Student: What is the target, and where does the binder sit?

Tutor: It is a coiled-coil protein from Legionella spiritensis, possibly just one domain of it. The site is a helical surface that mixes acidic, basic and nonpolar side chains.

Student: These are the starting sequences, each numbered sequentially rather than by an antibody scheme.

Target: MGMGDIDELKDQQNEWDQVINKTEKLKEETLKTMLRLRKEISSLSQLKKKFPESRKIDDRMIECDKLLEDSTEILNDINKKLPEFQKQKEALEPFIKKYSESTESQPDSLKP

Starting nanobody: EVQLVESGGGLVQAGGSLRLSCVASGITLGLNLMAWYRQPPGNERDWVATINNRKTNYADSVKGRFTVSRDNAKNTLYLQMNSLEPEDTATYYCWDVLGNIWGQGTLVTVSS

The two are predicted to dock like this:
């Protein structure tokens, strides 16, 4: 394994780390959004009891339901993809470990 | 940090057309679920349209006149507004629903 090979492996590891981090952040924000929407629907349901003829409340509830549906679809996609990304990153670890063990024994070939 | 910047607002006569843009900078979550809202003078904000990867949805008041599209390569969301009416006068905002980030808005004034 040459110098260019290990740089490529480290670049791939960084790319998977970035993809995983972005996907995990997207999952976190999606879950926060879903919780906020459910709380807003609950609040609107209580307001509807006080103002039963309000078209504004009805329209807001419909909009929240649509956003919740869209957010659920995104969460499902994330839950399918995230384990695949983690497996791709994990597949790199044995190669990186073997190279690191080799370079610890003979490190001069990698230093500038 | 994520920023959304709307542009394209202005003064237009009834029956006219206007195209709004929303440019996302620094966005790490992508344009997975985006929305357009508007706030008429002295009123609360109203939902206009939503777009995700599979579908768009429109408020009844704008169906057939407004079209949402996006260019993921430019991180830009668009709102094409045709057959404008004085009741469309509002500040228009784009919203990254999952990131809960709002733009600062662009003013559209439709004169009779």
């Amino acid at each position: 394994m040459g110098m260019g090979d290990i740089d490529e492996l480290k670049d791939q590891q960084n790319e998977w780390d970035q993809v995983i981090n972005k996907t995990e952040k997207l999952k976190e924000e999606t879950l926060k959004t879903m919780l906020r929407l459910r709380k807003e629907i609950s609040s609107l349901s209580q307001l509807k009891k006080k103002f039963p003829e309000s078209r504004k409340i009805d329209d807001r509830m419909i909009e929240c339901d649509k956003l919740l549906e869209d957010s659920t679809e995104i969460l499902n996609d994330i839950n399918k993809k995230l384990p695949e990304f983690q497996k791709q990153k994990e597949a790199l670890e044995p190669f990186i470990k073997k190279y690191s063990e080799s370079t610890e024994s003979q490190p001069d070939s990698l230093k500038p | 940090e994520v920023q959304l910047v709307e542009s394209g607002g202005g003064l237009v006569q009834a029956g006219g057309s206007l195209r709004l843009s929303c440019v996302a900078s620094g966005i790490t979550l992508g344009l997975n679920l985006m929305a357009w809202y508007r706030q008429p003078p002295g009123n609360e904000r109203d939902w206009v349209a939503t777009i995700n990867n599979r579908k768009t949805n429109y408020a009844d008041s704008v169906k057939g006149r407004f079209t949402v599209s996006r260019d993921n390569a430019k991180n830009t969301l668009y709102l094409q507004m045709n057959s404008l009416e004085p009741e469309d006068t509002a500040t228009y905002y784009c919203w990254d629903v999952l990131g809960n980030i709002w733009g600062q808005g662009t003013l559209v004034t439709v004169s009779s």

How do they meet?

Tutor: All structures and outcomes here are computed predictions, not measurements. In the nanobody's CDR3, L98 rests against target L26, T30, T33 and I74, and V97 against L67. From CDR1, L33 touches target D70. In CDR2, K55 forms a salt bridge with D70 and R54 lies against E73. Framework residues Y37 and W47 meet target E63.

Student: The first candidate carries G30D, in CDR1. How does it fare?

Tutor: It is a better predicted binder and becomes the current lead. Neither glycine nor aspartate holds a steady contact with the target, although neighbouring L31 now reaches target K81. Aspartate may restrict the flexible loop, but the contacts leave the cause uncertain.

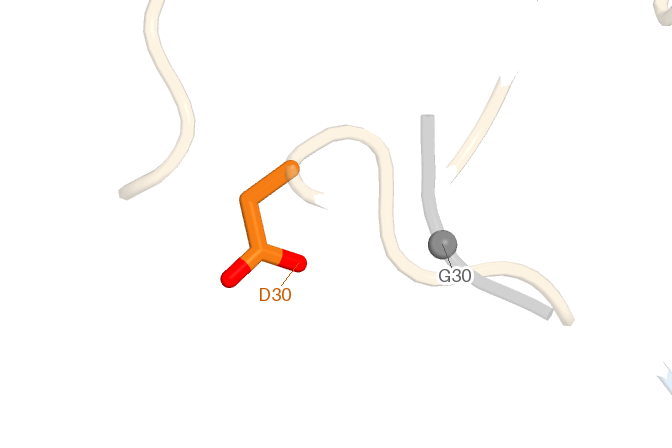
G30D, with the old binder overlaid on the new pose and no target residue near enough to draw; close-ups show old side chains in gray, new ones in orange and target residues in blue. Dashes in these pictures mark polar contacts in a single prediction; a bond that most other predictions lack is treated as absent in the text.

Student: What about N53G, in CDR2?

Tutor: That is a poorer predicted binder. The asparagine lies against target I74 and hydrogen-bonds to D77, while glycine has no side chain to do either. Binder N100 gains contact with target R36, but the R54 salt bridge to D77, the T50 hydrogen bond to D70 and the W47 contact with K66 disappear. N53 seems to help position the loop.

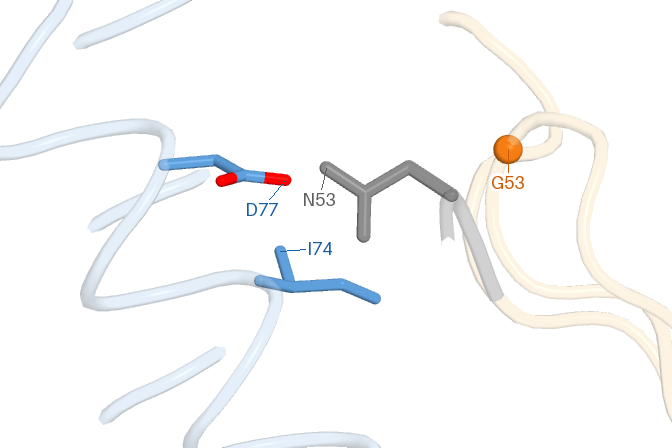
N53G beside target I74 and D77.

Student: And N57R, also in CDR2?

Tutor: This candidate is a better predicted binder, so it takes over as the current lead. Asparagine only grazes target D70. Arginine lies along K66 and D70 and forms salt bridges with both E69 and D70. Its reach and positive charge appear to outweigh the loss of binder W47's contact with K66 and T50's hydrogen bond to D70.

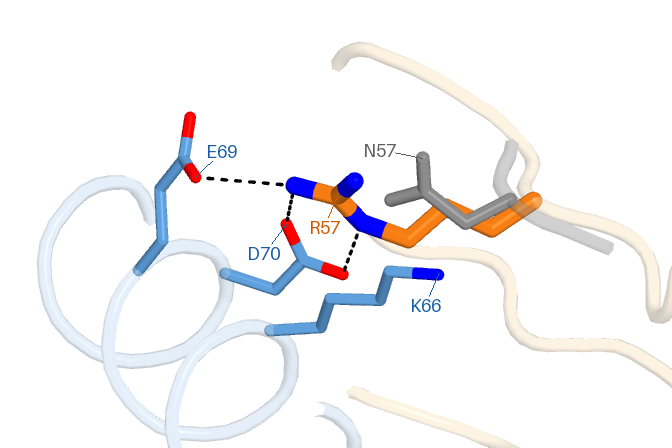
N57R with target K66, E69 and D70.

Student: What happens with N32Y, in CDR1?

Tutor: It makes a far poorer predicted binder. Tyrosine presses against target L26 and I74, which asparagine only brushes. However, CDR2 loses N52's hydrogen bond to the D70 backbone, N53's contact with I74 and R57's packing against D70. The bulky ring may gain its contacts by displacing more useful ones.

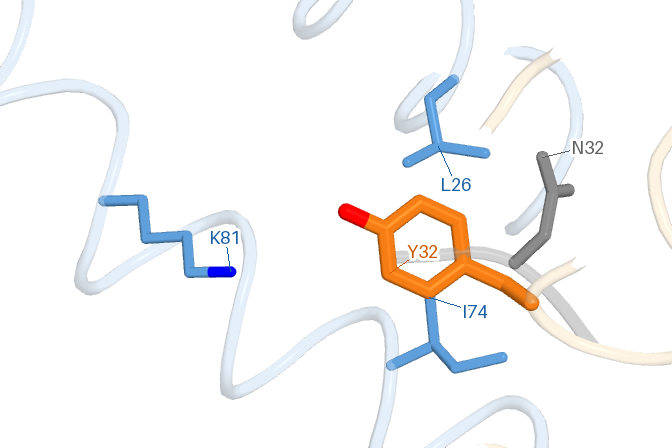
N32Y with target L26, I74 and K81.

Student: How about N32L at the same position?

Tutor: Predicted binding is about the same, and the current lead stays. Leucine just skims target I74 and loses asparagine's faint contact with L26. Binder L31 picks up L26 and L33 picks up S71, without any clear benefit. This smaller nonpolar side chain is apparently tolerated.

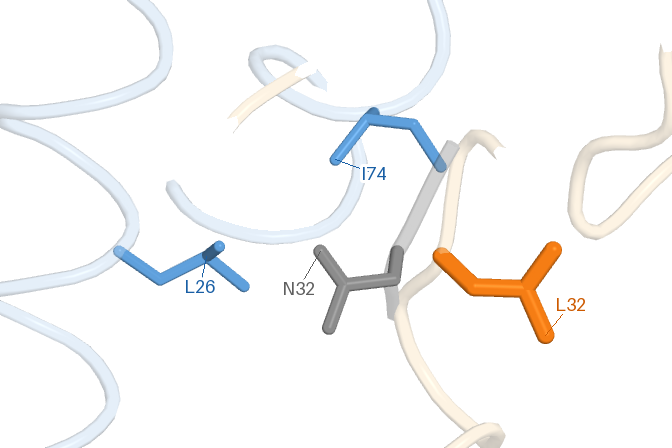
N32L near target L26 and I74.

Student: What does L31M do next door?

Tutor: It is neither a better nor a poorer predicted binder, so it is not kept. Leucine touches target K81, whereas methionine settles on I78, and binder N53 loses I74. One flexible nonpolar side chain seems able to replace another here.

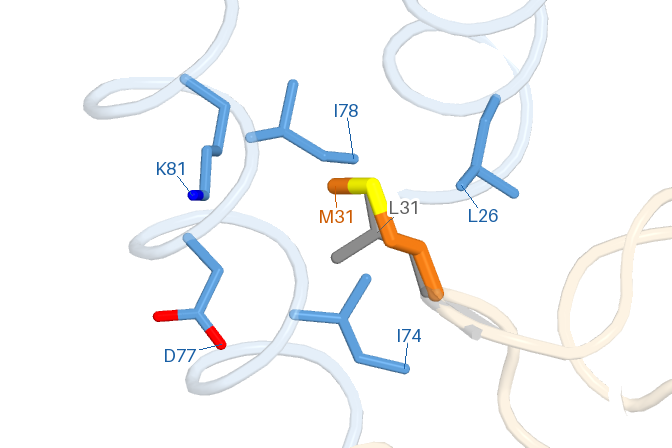
L31M among target L26, I74, D77, I78 and K81.

Student: Back in CDR2, what about R57Y?

Tutor: The result is a much poorer predicted binder. No reliable pose emerges, so tyrosine's contacts cannot be described. It lacks the charge behind arginine's salt bridges to target E69 and D70, and its ring may also fit badly.

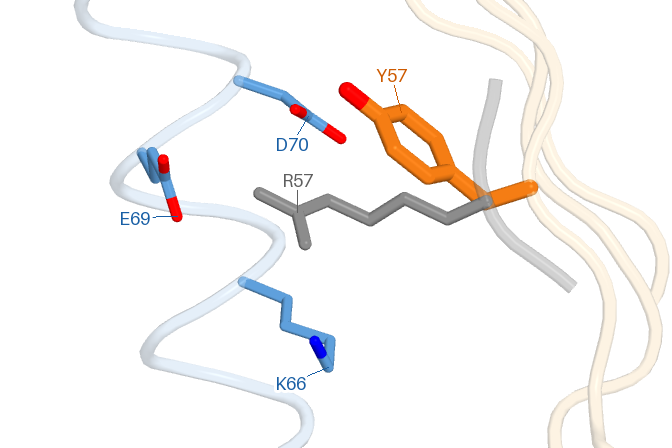
R57Y with target K66, E69 and D70.

Student: And L98T, in CDR3?

Tutor: This one is a poorer predicted binder. Leucine spans target L26, T30, T33, S71 and I74. Threonine keeps the backbone hydrogen bond to T33 but packs only against E29 and T30. New contacts from binder L31 to L26 and N52 to D70 do not compensate. The shorter, more polar side chain probably leaves this nonpolar patch underfilled.

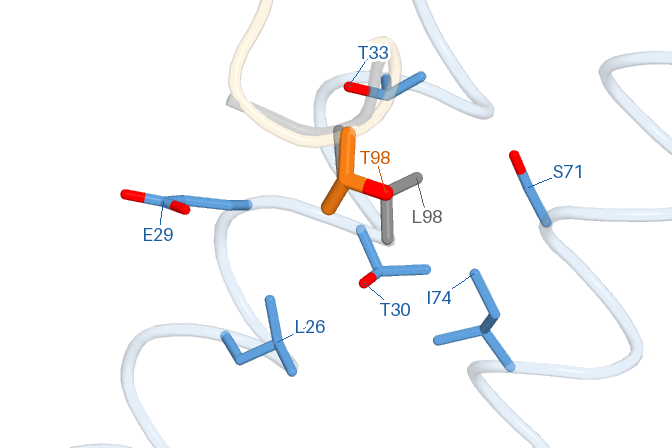
L98T among target L26, E29, T30, T33, S71 and I74.

Student: How does L31D fare, in CDR1?

Tutor: It is a far poorer predicted binder, with no dependable pose. Leucine's contact with target K81 might suggest room for a salt bridge, but nonpolar L26, I74 and I78 and acidic D77 are also nearby. Those surroundings plausibly suit leucine or methionine and penalize a negative charge.

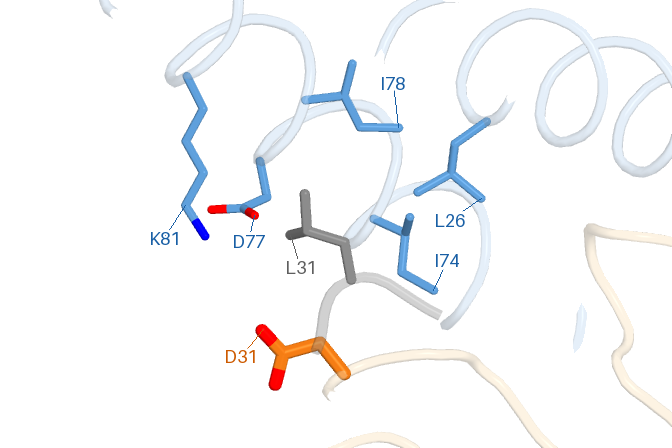
L31D with target L26, I74, D77, I78 and K81.

Student: What about V97Y, in CDR3?

Tutor: That gives a much poorer predicted binder. Valine sits against target L67, while the tyrosine candidate cannot be placed with confidence. A large ring may be too much for a spot where a compact nonpolar side chain already makes contact.

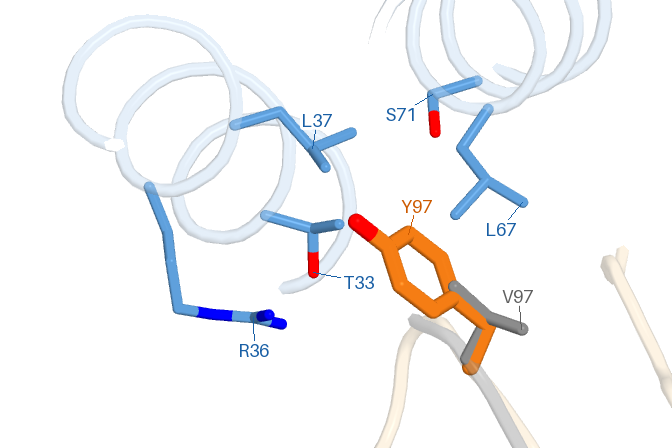
V97Y with target T33, R36, L37, L67 and S71.

Student: And T50Y, in CDR2?

Tutor: This candidate is a far poorer predicted binder. Threonine makes only glancing contact with target D70, and tyrosine yields no trustworthy pose. Crowding is a possible cause, since a light contact need not mean there is spare room.

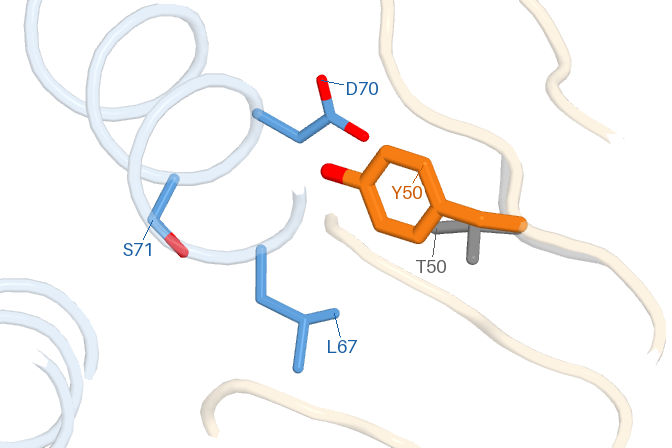
T50Y overlaid on the earlier design's pose, with target L67, D70 and S71.

Student: What does N53I do?

Tutor: It produces a poorer predicted binder. Isoleucine keeps neither asparagine's contact with target I74 nor its hydrogen bond to D77. Binder L31 gains L26 and L33 gains I74, but N52 loses its hydrogen bonds to D70 and E73, and K55 its salt bridge to E69. Together with glycine, this suggests that the polar amide matters here and bulk cannot replace it.

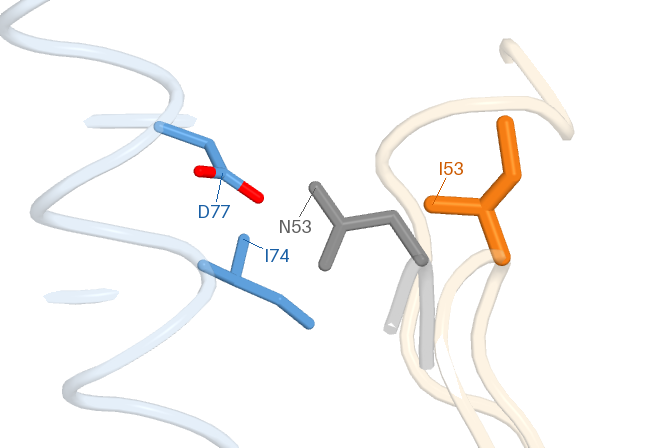
N53I beside target I74 and D77.

Student: How about R57W?

Tutor: Tryptophan makes this a much poorer predicted binder, without a credible pose. Like tyrosine, it offers a broad ring but cannot reproduce arginine's salt bridges to target E69 and D70. Size alone does not seem to satisfy this acidic patch.

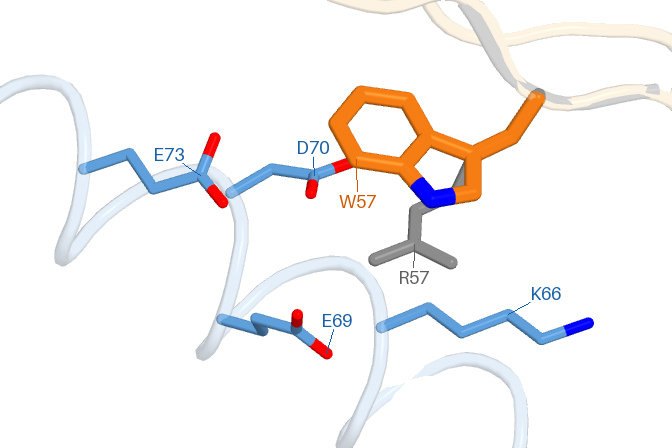
R57W overlaid on the earlier design's pose, with target K66, E69, D70 and E73.

Student: What happens with G99R, in CDR3?

Tutor: It is a better predicted binder and becomes the current lead, keeping G30D/N57R. Glycine hardly reaches target E29, whereas arginine lies against it, although binder L98 loses its packing against T33. The added contact and opposite charges may both help, but no salt bridge is predicted.

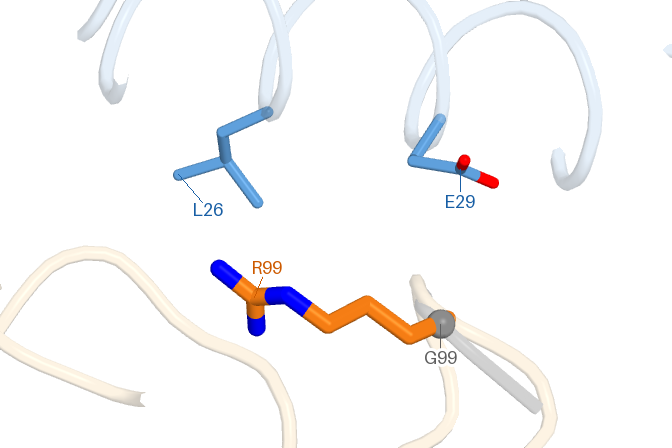
G99R near target L26 and E29.

Student: And L29M, in CDR1?

Tutor: It is an equally good predicted binder, more or less, and is not adopted. Neither leucine nor methionine makes lasting contact with the target, which is consistent with so little change.

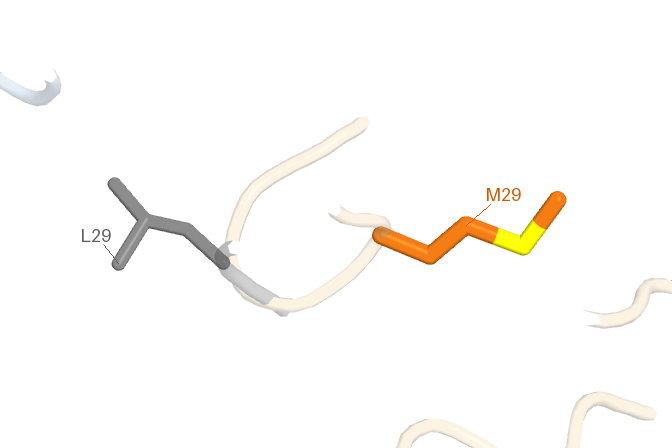
L29M, with the old binder overlaid on the new pose and no target residue near enough to draw.

Student: What about N52T, in CDR2?

Tutor: The candidate is a poorer predicted binder. Asparagine hydrogen-bonds to target E73 and the D70 backbone and touches I74, while threonine merely rests against D70. Binder N53 also loses I74 and D77. L98 regains T33, and R54 no longer sits close to the like-charged target K80, but that is not enough. Threonine probably lacks the reach and geometry to maintain the hydrogen-bond network.

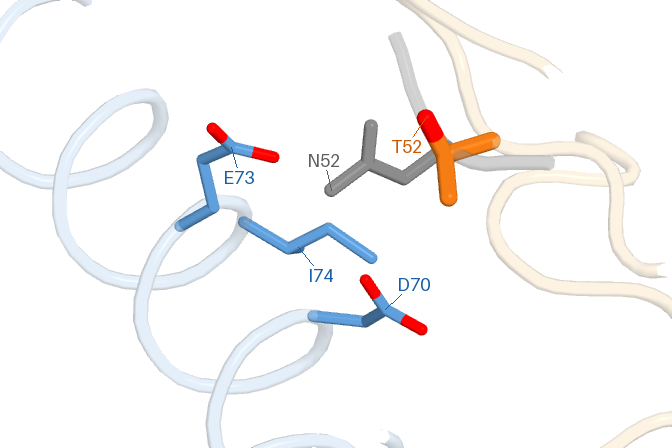
N52T with target D70, E73 and I74.

Student: How does R57V fare?

Tutor: It is a far poorer predicted binder, and its pose is uncertain. Short, uncharged valine cannot form arginine's salt bridges to target E69 and D70. Since the original asparagine is tolerated, charge may not be the whole story: valine, tyrosine and tryptophan all bring largely nonpolar surfaces to a strongly polar patch.

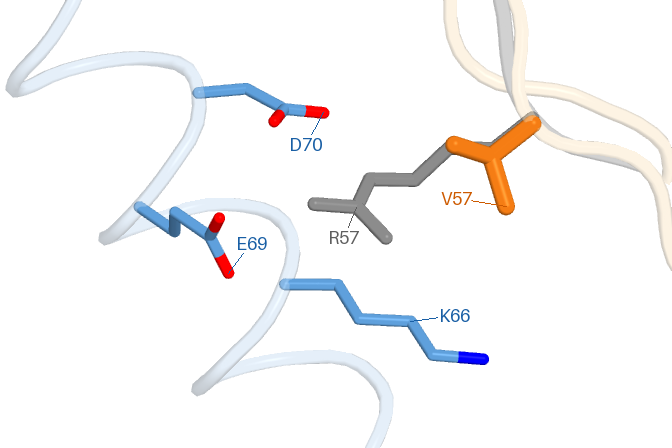
R57V overlaid on the earlier design's pose, with target K66, E69 and D70.

Student: And N32V, in CDR1?

Tutor: Predicted binding is essentially unchanged, so the current lead stands. Valine, like asparagine, only brushes target I74. Binder N53 loses its hydrogen bond to D77, and R57 comes near the like-charged K66, with little net effect. Position 32 seems to accept modest side chains, though not tyrosine's ring.

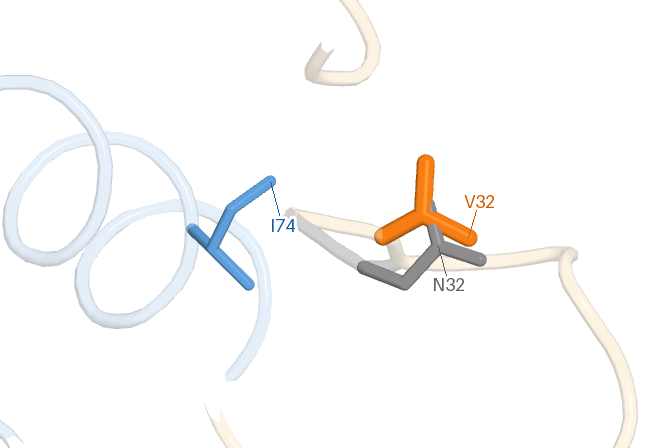
N32V near target I74.

Student: Which design is best overall?

Tutor: The one carrying G30D/N57R/G99R. It is a far better predicted binder than the starting nanobody, and its interface is modelled with confidence.

Final nanobody: EVQLVESGGGLVQAGGSLRLSCVASGITLDLNLMAWYRQPPGNERDWVATINNRKTRYADSVKGRFTVSRDNAKNTLYLQMNSLEPEDTATYYCWDVLRNIWGQGTLVTVSS

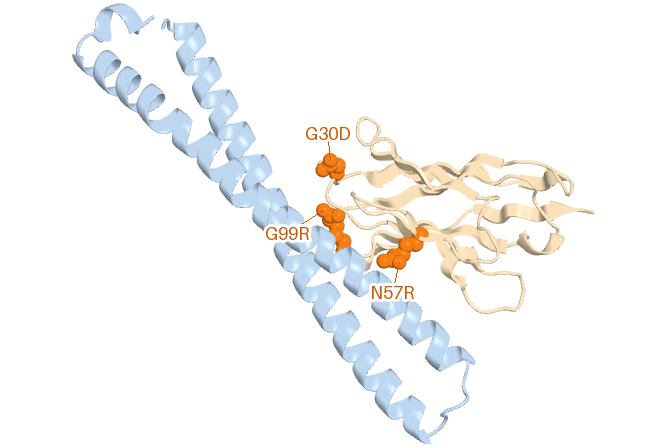
The final complex, with the target in pale blue, the binder in pale orange and side chains that differ from the start as orange spheres.

Student: So what does this target want from a binder?

Tutor: The predictions favor a polar, positively charged CDR2 facing the target's acidic stretch. Binder R57 pairs with E69 and D70, K55 with those and E73, and R54 with D77. Asparagines at 52 and 53 supply hydrogen bonds and contact I74.

Alongside, they favor nonpolar side chains: L98 against target L26, T30, S71 and I74, compact V97 with W95 against L67, and leucine or methionine at 31 near I78. Arginine at 99 suits target E29, and aspartate at 30 is favored for unclear reasons. Binder Y37, E44 and N100 also contact target E63, K56 and R36, respectively, though their importance is untested.

The predictions argue against tyrosine at binder positions 32, 50 and 97, aromatic residues or valine at 57, aspartate at 31, threonine at 52 or 98, and glycine or isoleucine at 53. They favor added contact where it suits the local chemistry and preserves the CDR2 network.